# Shaping a minibinder for a STAS domain

The target is a STAS domain-containing protein from Kitasatospora, and the sequence shown may be just one domain of it. The site lies mostly on helices and mixes nonpolar side chains with polar and charged ones, including several arginines.

Target sequence: MTVSEESRPPALDVSLRPGAGDVVLDAAGDLDQTTGPLLSAAVESVLDTPAVPGKLVVDMSRVAFCDSGGLNALIRAHLRAREAGSELHLLRPTAPVAALLRRTGVDQVLLVGPDPAAAFTQEGMPGFA

The starting binder has 72 residues and meets the site through its third and fourth helices and the loop between them.

Starting binder: MSERDERAIDRLIERVANAGPEEVYEAIREFLPENGIPDDEKAAAIAELWLDDPDPEALRFLLRALAREARR

Backbone model:
């Protein structure tokens, strides 16, 4: 039971991926002004350690929605990582999220991977890209 | 990043802090360099970002990165 039994589950889940070589956070759901603090808290928890990882990965493949609040949360996560001596990488943003990153230029602030050849628009989807 | 770029970003942040939508758009548009994507489209997207969720720290770092990319 939570402190408040009326608490609703969040629209975003951010979980540390077990067994990964790099520190990887799996994000799933909606990343927005309301849920952005969940991303921030997860990032803080992995950075608030004596052995700060040199690289922190956020897998965005299950983030279906991202708005301005979500973009700000990603930028702040990047800043927090740099403050700690780490480097934040975004992995596999969905097509609508990737388009938003490009439109705003946020893709130029953040390291978006994997390599361009691994985008979901690669050879497996050539006719409809 | 040049000291000139930093001062321009500082002035932009101050300018947009109390500005309406048209002034926010114009301030960002005036700042953005040409880079093969129309400045109007990117300026509108960044203005929307600010107007929807004002975050001076996030905007400052975005503008710094964009200024750096323009110099390549």
């Amino acid at each position: 039971m939570t402190v408040s039994e009326e608490s609703r589950p969040p629209a975003l889940d951010v979980s540390l991926r077990p067994g990964a070589g790099d520190v990887v956070l799996d994000a799933a759901g909606d990343l927005d002004q309301t849920t952005g603090p969940l991303l921030s808290a997860a990032v803080e928890s992995v950075l608030d350690t004596p052995a700060v990882p040199g690289k922190l990965v956020v897998d965005m493949s299950r983030v279906a929605f991202c708005d301005s609040g979500g973009l700000n949360a990603l930028i702040r996560a990047h800043l927090r990582a740099r403050e700690a001596g780490s480097e934040l990488h975004l992995l596999r943003p969905t097509a609508p999220v990737a388009a938003l990153l490009r439109r705003t230029g946020v893709d130029q602030v953040l390291l978006v991977g994997p390599d361009p050849a691994a985008a979901f628009t690669q050879e497996g989807m050539p006719g409809f890209a | 990043m040049s000291e000139r770029d930093e001062r321009a970003i500082d002035r932009l942040i101050e300018r947009v802090a109390n500005a309406g939508p048209e002034e926010v758009y114009e301030a960002i548009r005036e700042f953005l360099p040409e880079n093969g994507i129309p400045d109007d489209e990117k300026a509108a997207a960044i203005a929307e970002l600010w107007l929807d969720d004002p975050d001076p720290e996030a905007l400052r770092f975005l503008l710094r990165a964009l200024a750096r990319e323009a110099r390549r």

All structures here are predicted, and every binding outcome is computed from them rather than measured. Each candidate makes two substitutions in the binder and is compared with the best design so far, so neither substitution's effect is seen alone.

## 1. Positions 42 and 58

What happens on changing lysine 42 to arginine and alanine 58 to glycine? Predicted affinity falls.

Arg42 hydrogen-bonds to the backbone of target Arg102 and Arg103, where lysine only skimmed the surface. However, Gly58 gives up alanine's fit against target Asn72 and Ile75, and the binder's Glu57 loses its salt bridge to target Arg76. Glycine also tends to destabilize helices, which may add to the cost.

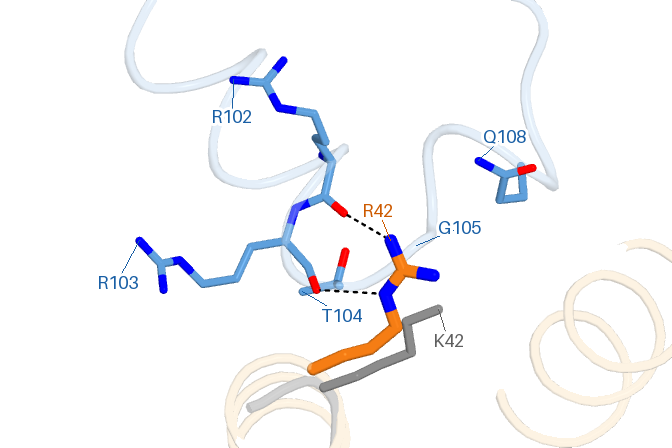
Lysine 42 to arginine near target Arg102, Arg103 and Thr104, with the old side chain gray, the new one orange and target residues blue. Here and below, any dashes link polar atoms that lie close in one sampled model; some don't hold up in repeat predictions, and the text doesn't count them.

## 2. Positions 52 and 53

How does the binder fare with aspartate 52 to glutamine and aspartate 53 to glycine? Predicted binding is reduced.

Gln52 trades a hydrogen bond to target Ser68 for one to the backbone of target Gly69. Gly53 keeps a backbone hydrogen bond to target Asn72 but has no side chain to bond with it or Gln33. The thinner polar network probably explains the loss.

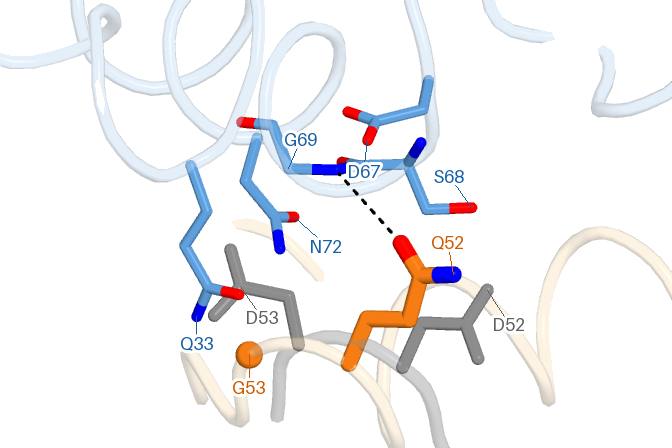
Aspartate 52 to glutamine and aspartate 53 to glycine, with target Gln33, Ser68, Gly69 and Asn72.

## 3. Positions 41 and 46

What follows from glutamate 41 to aspartate and isoleucine 46 to methionine? The pair is predicted to be harmful.

Glu41 only grazed target Arg103, and the shorter aspartate makes no lasting contact. Ile46 rested against target Thr104, which the more flexible methionine hardly reaches. The binder's Leu66 also leaves target Gly105 and Gln108, suggesting a looser fit along this edge.

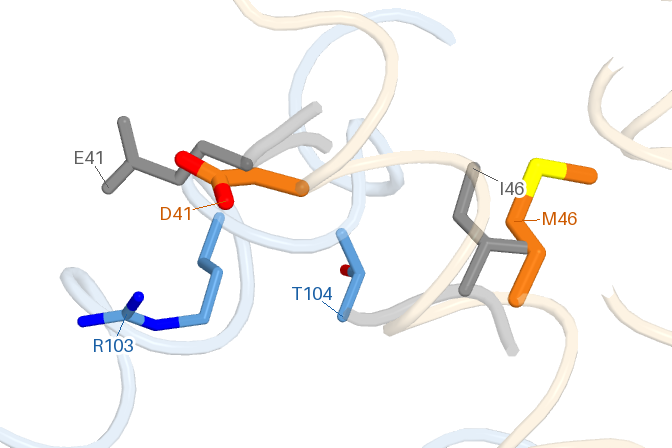
Glutamate 41 to aspartate and isoleucine 46 to methionine, beside target Arg103 and Thr104.

## 4. Positions 52 and 62

Where do aspartate 52 to serine and leucine 62 to methionine lead? They bring a large predicted loss.

The hydrogen bond to target Ser68 disappears, leaving Ser52 with a backbone bond to target Gln33. Met62 keeps target Val106 but exchanges Val109 for Ile75. The binder's Ala45 and Ile46 lose their contacts with target Arg103 and Thr104, respectively, so the disturbance appears to spread.

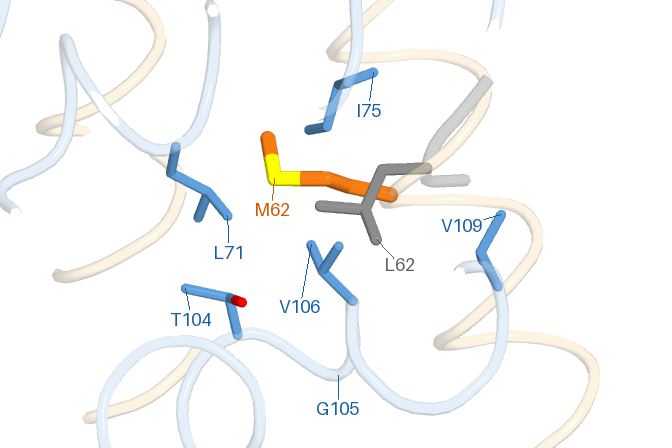
Leucine 62 to methionine, with target Ile75, Val106 and Val109.

## 5. Positions 62 and 66

What if the substitutions are leucine 62 to lysine and leucine 66 to lysine? Predicted affinity falls steeply.

The leucines lay against target Val106 and Val109, and Gly105 and Gln108, respectively. With lysines, no reliable binding arrangement emerges. A likely reason is the cost of burying charges against a largely nonpolar patch.

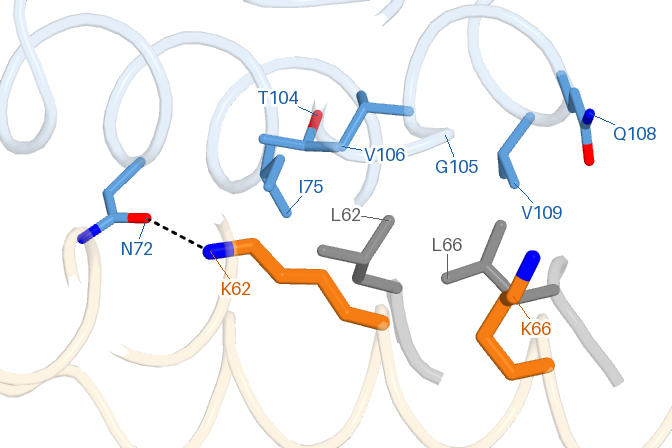
Leucine 62 to lysine and leucine 66 to lysine, near target Gly105, Val106, Gln108 and Val109.

## 6. Positions 61 and 65

What comes of phenylalanine 61 to tyrosine and alanine 65 to lysine? Predicted binding is improved, and this becomes the best design so far.

Phe61 leaned on target Leu79. Tyrosine keeps that contact, extends to target His78, Arg82 and Val109, and hydrogen-bonds to His78 and Arg82. Lys65 meets target Val109, as alanine did. The contacts point toward tyrosine, whose ring and hydroxyl suit a surface with both nonpolar and polar parts, though lysine may contribute.

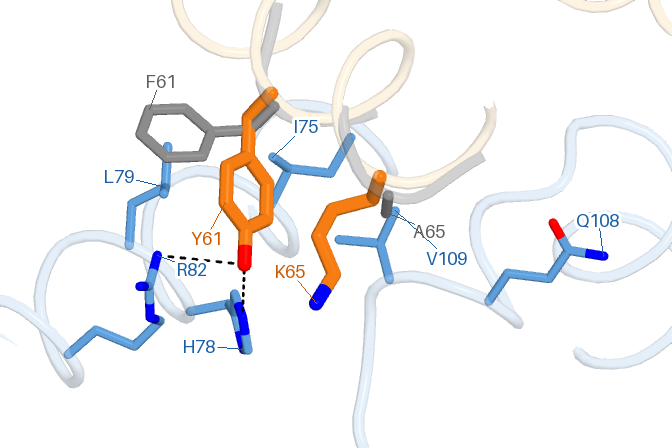
Phenylalanine 61 to tyrosine and alanine 65 to lysine, with target His78, Leu79, Arg82 and Val109.

## 7. Positions 55 and 61

How does the updated binder respond to aspartate 55 to tyrosine and tyrosine 61 to leucine? The pair is predicted to diminish binding.

Tyr55 adds contact with target Ile75 but cannot form aspartate's salt bridge to target Arg76. Leu61 still touches target Leu79 and Val109, yet loses the hydrogen bonds to His78 and Arg82. Nonpolar contact seems insufficient to replace these polar interactions.

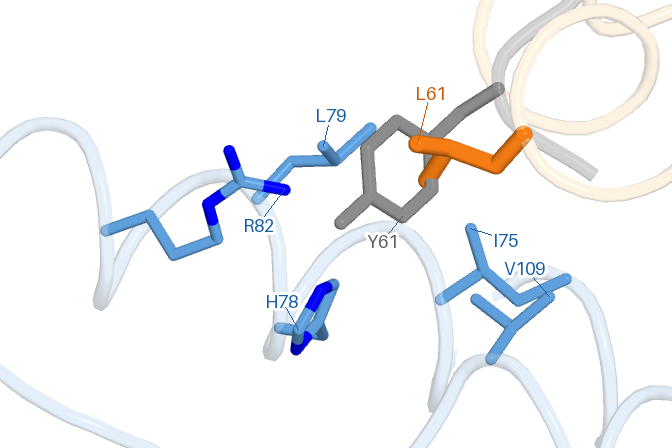
Tyrosine 61 to leucine, among target His78, Leu79, Arg82 and Val109.

## 8. Positions 57 and 66

What is the effect of glutamate 57 to serine and leucine 66 to arginine? Predicted binding is greatly reduced.

Glu57 lay against target Leu79, close to the like-charged Glu83, while Leu66 covered target Gly105 and Gln108. The candidate has no dependable modelled placement. As in candidate 5, a positive charge at position 66 may be unwelcome, but shortening residue 57 could also matter.

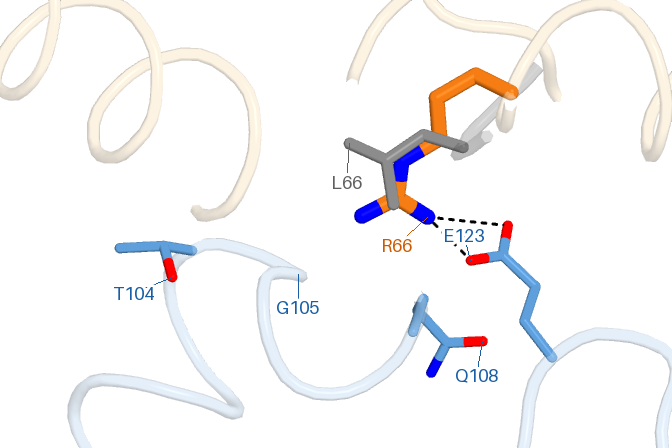
Leucine 66 to arginine, near target Thr104, Gly105 and Gln108.

## 9. Positions 1 and 53

What do methionine 1 to serine and aspartate 53 to serine do? Predicted binding is essentially unchanged, and the best design so far stays in place.

Neither residue at position 1 holds a contact with the target. Ser53 lets go of target Gln33 and Gly69 but keeps both side-chain and backbone hydrogen bonds to target Asn72. This suggests that the Asn72 bonds matter more than the negative charge or the link to Gln33.

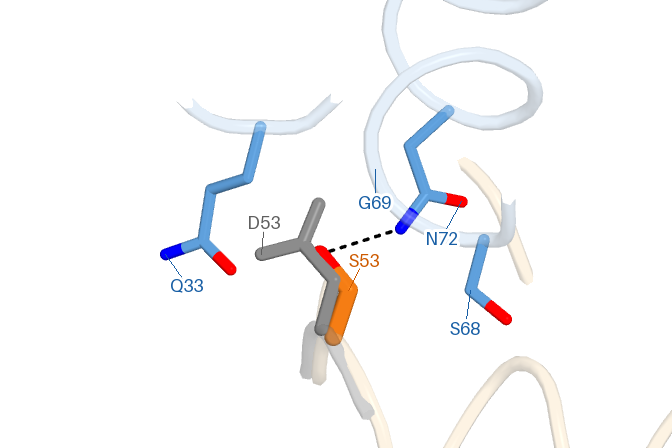
Aspartate 53 to serine, with target Gln33, Ser68, Gly69 and Asn72.

## 10. Positions 45 and 52

How do alanine 45 to glutamate and aspartate 52 to asparagine turn out? Predicted affinity drops sharply.

Glu45 retains alanine's contacts with target Arg103 and Thr104 and adds a salt bridge to Arg103. Asn52, although close to aspartate in shape, loses the hydrogen bond to target Ser68 and only brushes it. That bond may outweigh the new salt bridge, or glutamate may carry a cost the contacts do not reveal.

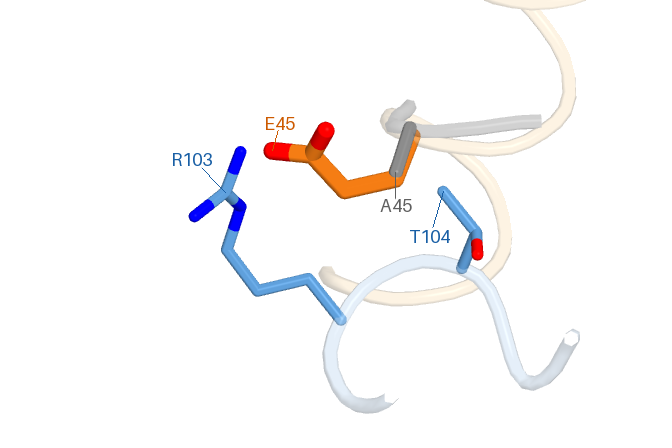
Alanine 45 to glutamate, beside target Arg103 and Thr104.

## 11. Positions 42 and 49

What results from lysine 42 to alanine and leucine 49 to phenylalanine? The pair is predicted to be very harmful, and the binder shifts on the target.

Ala42 settles against target Thr104, which lysine only grazed. Leu49 sat on target Ser68 and Leu71, whereas Phe49 lands on Ile75, Arg76 and Leu79. The binder's Asp53 loses its Gln33 hydrogen bond and its backbone bond to Asn72 on the target. The ring may be too bulky for leucine's place.

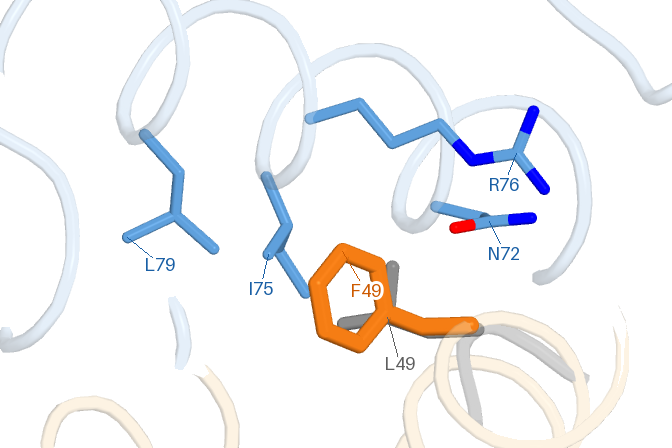
Leucine 49 to phenylalanine near target Ile75, Arg76 and Leu79, with the old binder laid onto the new pose.

## 12. Positions 53 and 55

What happens with aspartate 53 to glutamate and aspartate 55 to glutamate? A large predicted loss follows.

Both charges remain, but each side chain grows by one carbon. Glu53 still bonds to target Gln33 but loses the side-chain hydrogen bond to target Asn72. Glu55 preserves the salt bridge to target Arg76 with less close contact. The loop seems sensitive to reach, although these modest differences do not fully explain so large a drop.

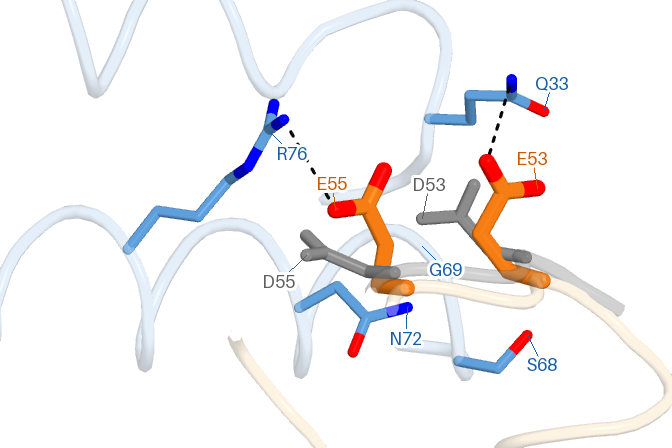
Aspartate 53 to glutamate and aspartate 55 to glutamate, with target Gln33, Asn72 and Arg76.

## 13. Positions 46 and 65

Where does the design stand after isoleucine 46 to threonine and lysine 65 to glutamine? Predicted affinity is much lower.

The smaller, more polar Thr46 scarcely reaches target Thr104, while Gln65 touches target Val109 as lysine did. The binder's Leu66 again leaves target Gly105 and Gln108. The resemblance to candidate 3 suggests that Ile46 helps seat this edge of the interface.

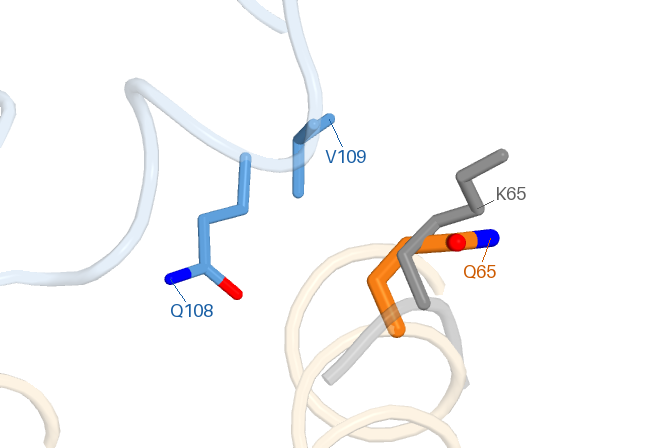
Lysine 65 to glutamine, beside target Gln108 and Val109.

## 14. Positions 57 and 61

What about glutamate 57 to lysine and tyrosine 61 to glutamine? Together they are predicted to diminish binding severely.

No trustworthy bound arrangement is found. Lys57 might have complemented target Glu83, but it also brings positive charge toward target Arg76. Gln61 lacks the ring that spanned target His78, Leu79, Arg82 and Val109. Either substitution could be responsible.

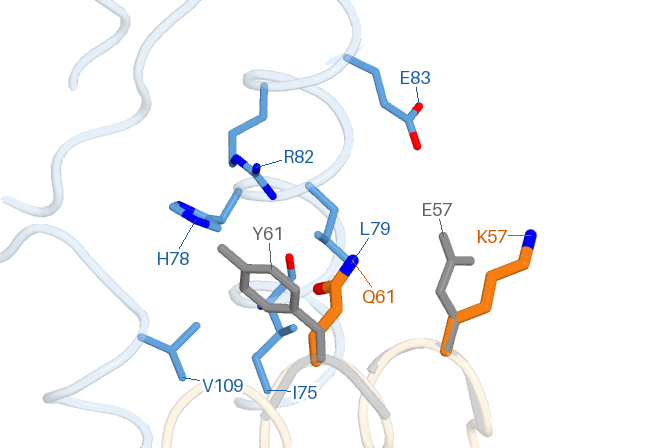
Glutamate 57 to lysine and tyrosine 61 to glutamine near target His78, Leu79, Arg82 and Glu83, with the variant laid onto the earlier design's pose.

## 15. Positions 49 and 55

How does the binder take leucine 49 to valine and aspartate 55 to threonine? Predicted binding is reduced by a wide margin.

Val49 touches the same target residues as leucine, Ser68 and Leu71, though it may fill the space less well. Thr55 gains a hydrogen bond to target Asn72 but forfeits the salt bridge to target Arg76, which is plausibly the more valuable interaction.

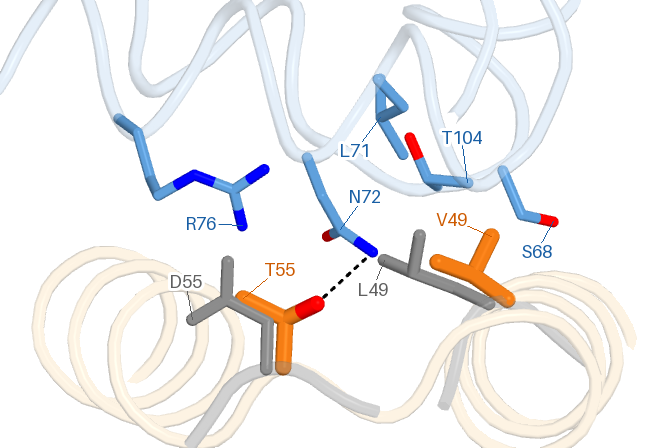
Leucine 49 to valine and aspartate 55 to threonine, with target Ser68, Leu71, Asn72 and Arg76.

## 16. Positions 48 and 65

What do glutamate 48 to aspartate and lysine 65 to leucine bring? Predicted affinity rises, making this the best design so far.

Residue 48 only grazes target Ser68 in either form. Leu65 keeps the contact with target Val109, and its nonpolar side chain probably suits valine better. The binder's Lys42 now rests on target Thr104 and Gly105 and hydrogen-bonds to Gln108, while its Tyr61 and Leu66 give up some contact. The gain may partly reflect this resettling.

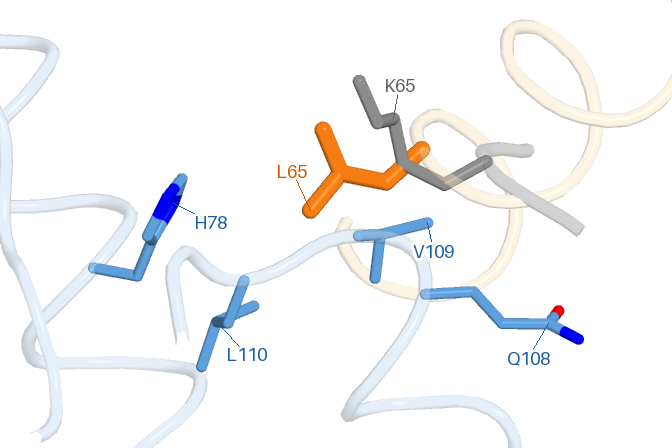
Lysine 65 to leucine, with target His78, Gln108, Val109 and Leu110.

## 17. Positions 49 and 52

What follows leucine 49 to phenylalanine and aspartate 52 to glutamine? Predicted affinity falls a long way.

Leu49 nestled against target Ser68, Leu71 and Asn72, and Asp52 hydrogen-bonded to Ser68. The candidate cannot be placed with confidence. Both substitutions appeared in earlier predicted losses, consistent with little room for larger side chains here.

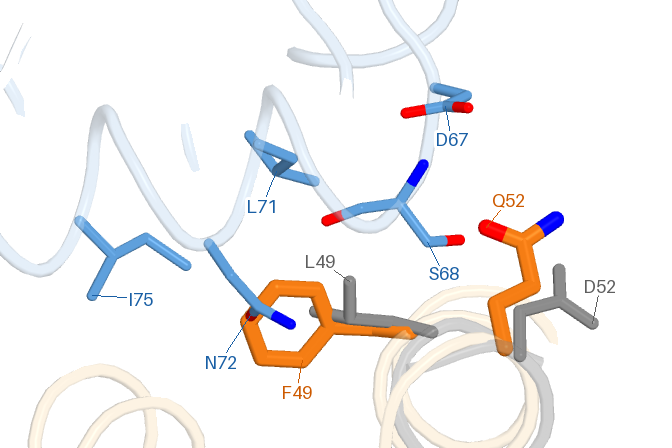
Leucine 49 to phenylalanine and aspartate 52 to glutamine near target Ser68, Leu71 and Asn72, with the variant laid onto the earlier design's pose.

## What this target wants from a binder

Candidate 16 is the best design overall, with a confidently modelled interface and predicted binding far better than at the start. It carries phenylalanine 61 to tyrosine, glutamate 48 to aspartate, and alanine 65 to leucine by way of lysine.

Final binder: MSERDERAIDRLIERVANAGPEEVYEAIREFLPENGIPDDEKAAAIADLWLDDPDPEALRYLLRLLAREARR

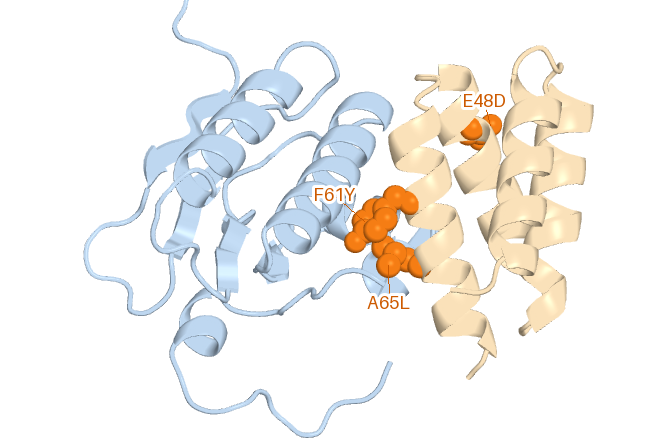
The final complex, with the target pale blue, the binder pale orange and side chains that differ from the start as orange spheres.

The predictions favor nonpolar binder side chains of well-matched size: Ile46 against target Thr104, Leu49 against Ser68 and Leu71, and Ala58 against Asn72 and Ile75. Binder leucines at 62, 65 and 66 cover the target patch formed by Ile75, Gly105, Val106 and Val109. At 61, they favor tyrosine, which lies against target Leu79 and hydrogen-bonds to His78.

Around the binder's loop, they favor short polar side chains: Asp52 for target Ser68, aspartate or serine at 53 for target Asn72, and Asp55 for target Arg76, with binder Glu57 also pairing with that arginine.

Because substitutions came in pairs, the cautions are inferences. The predictions disfavor positive charge at binder positions 62 and 66, a bulky ring at 49, losing the ring at 61, and replacing Ile46, Asp52 or Asp55, even with a similar residue.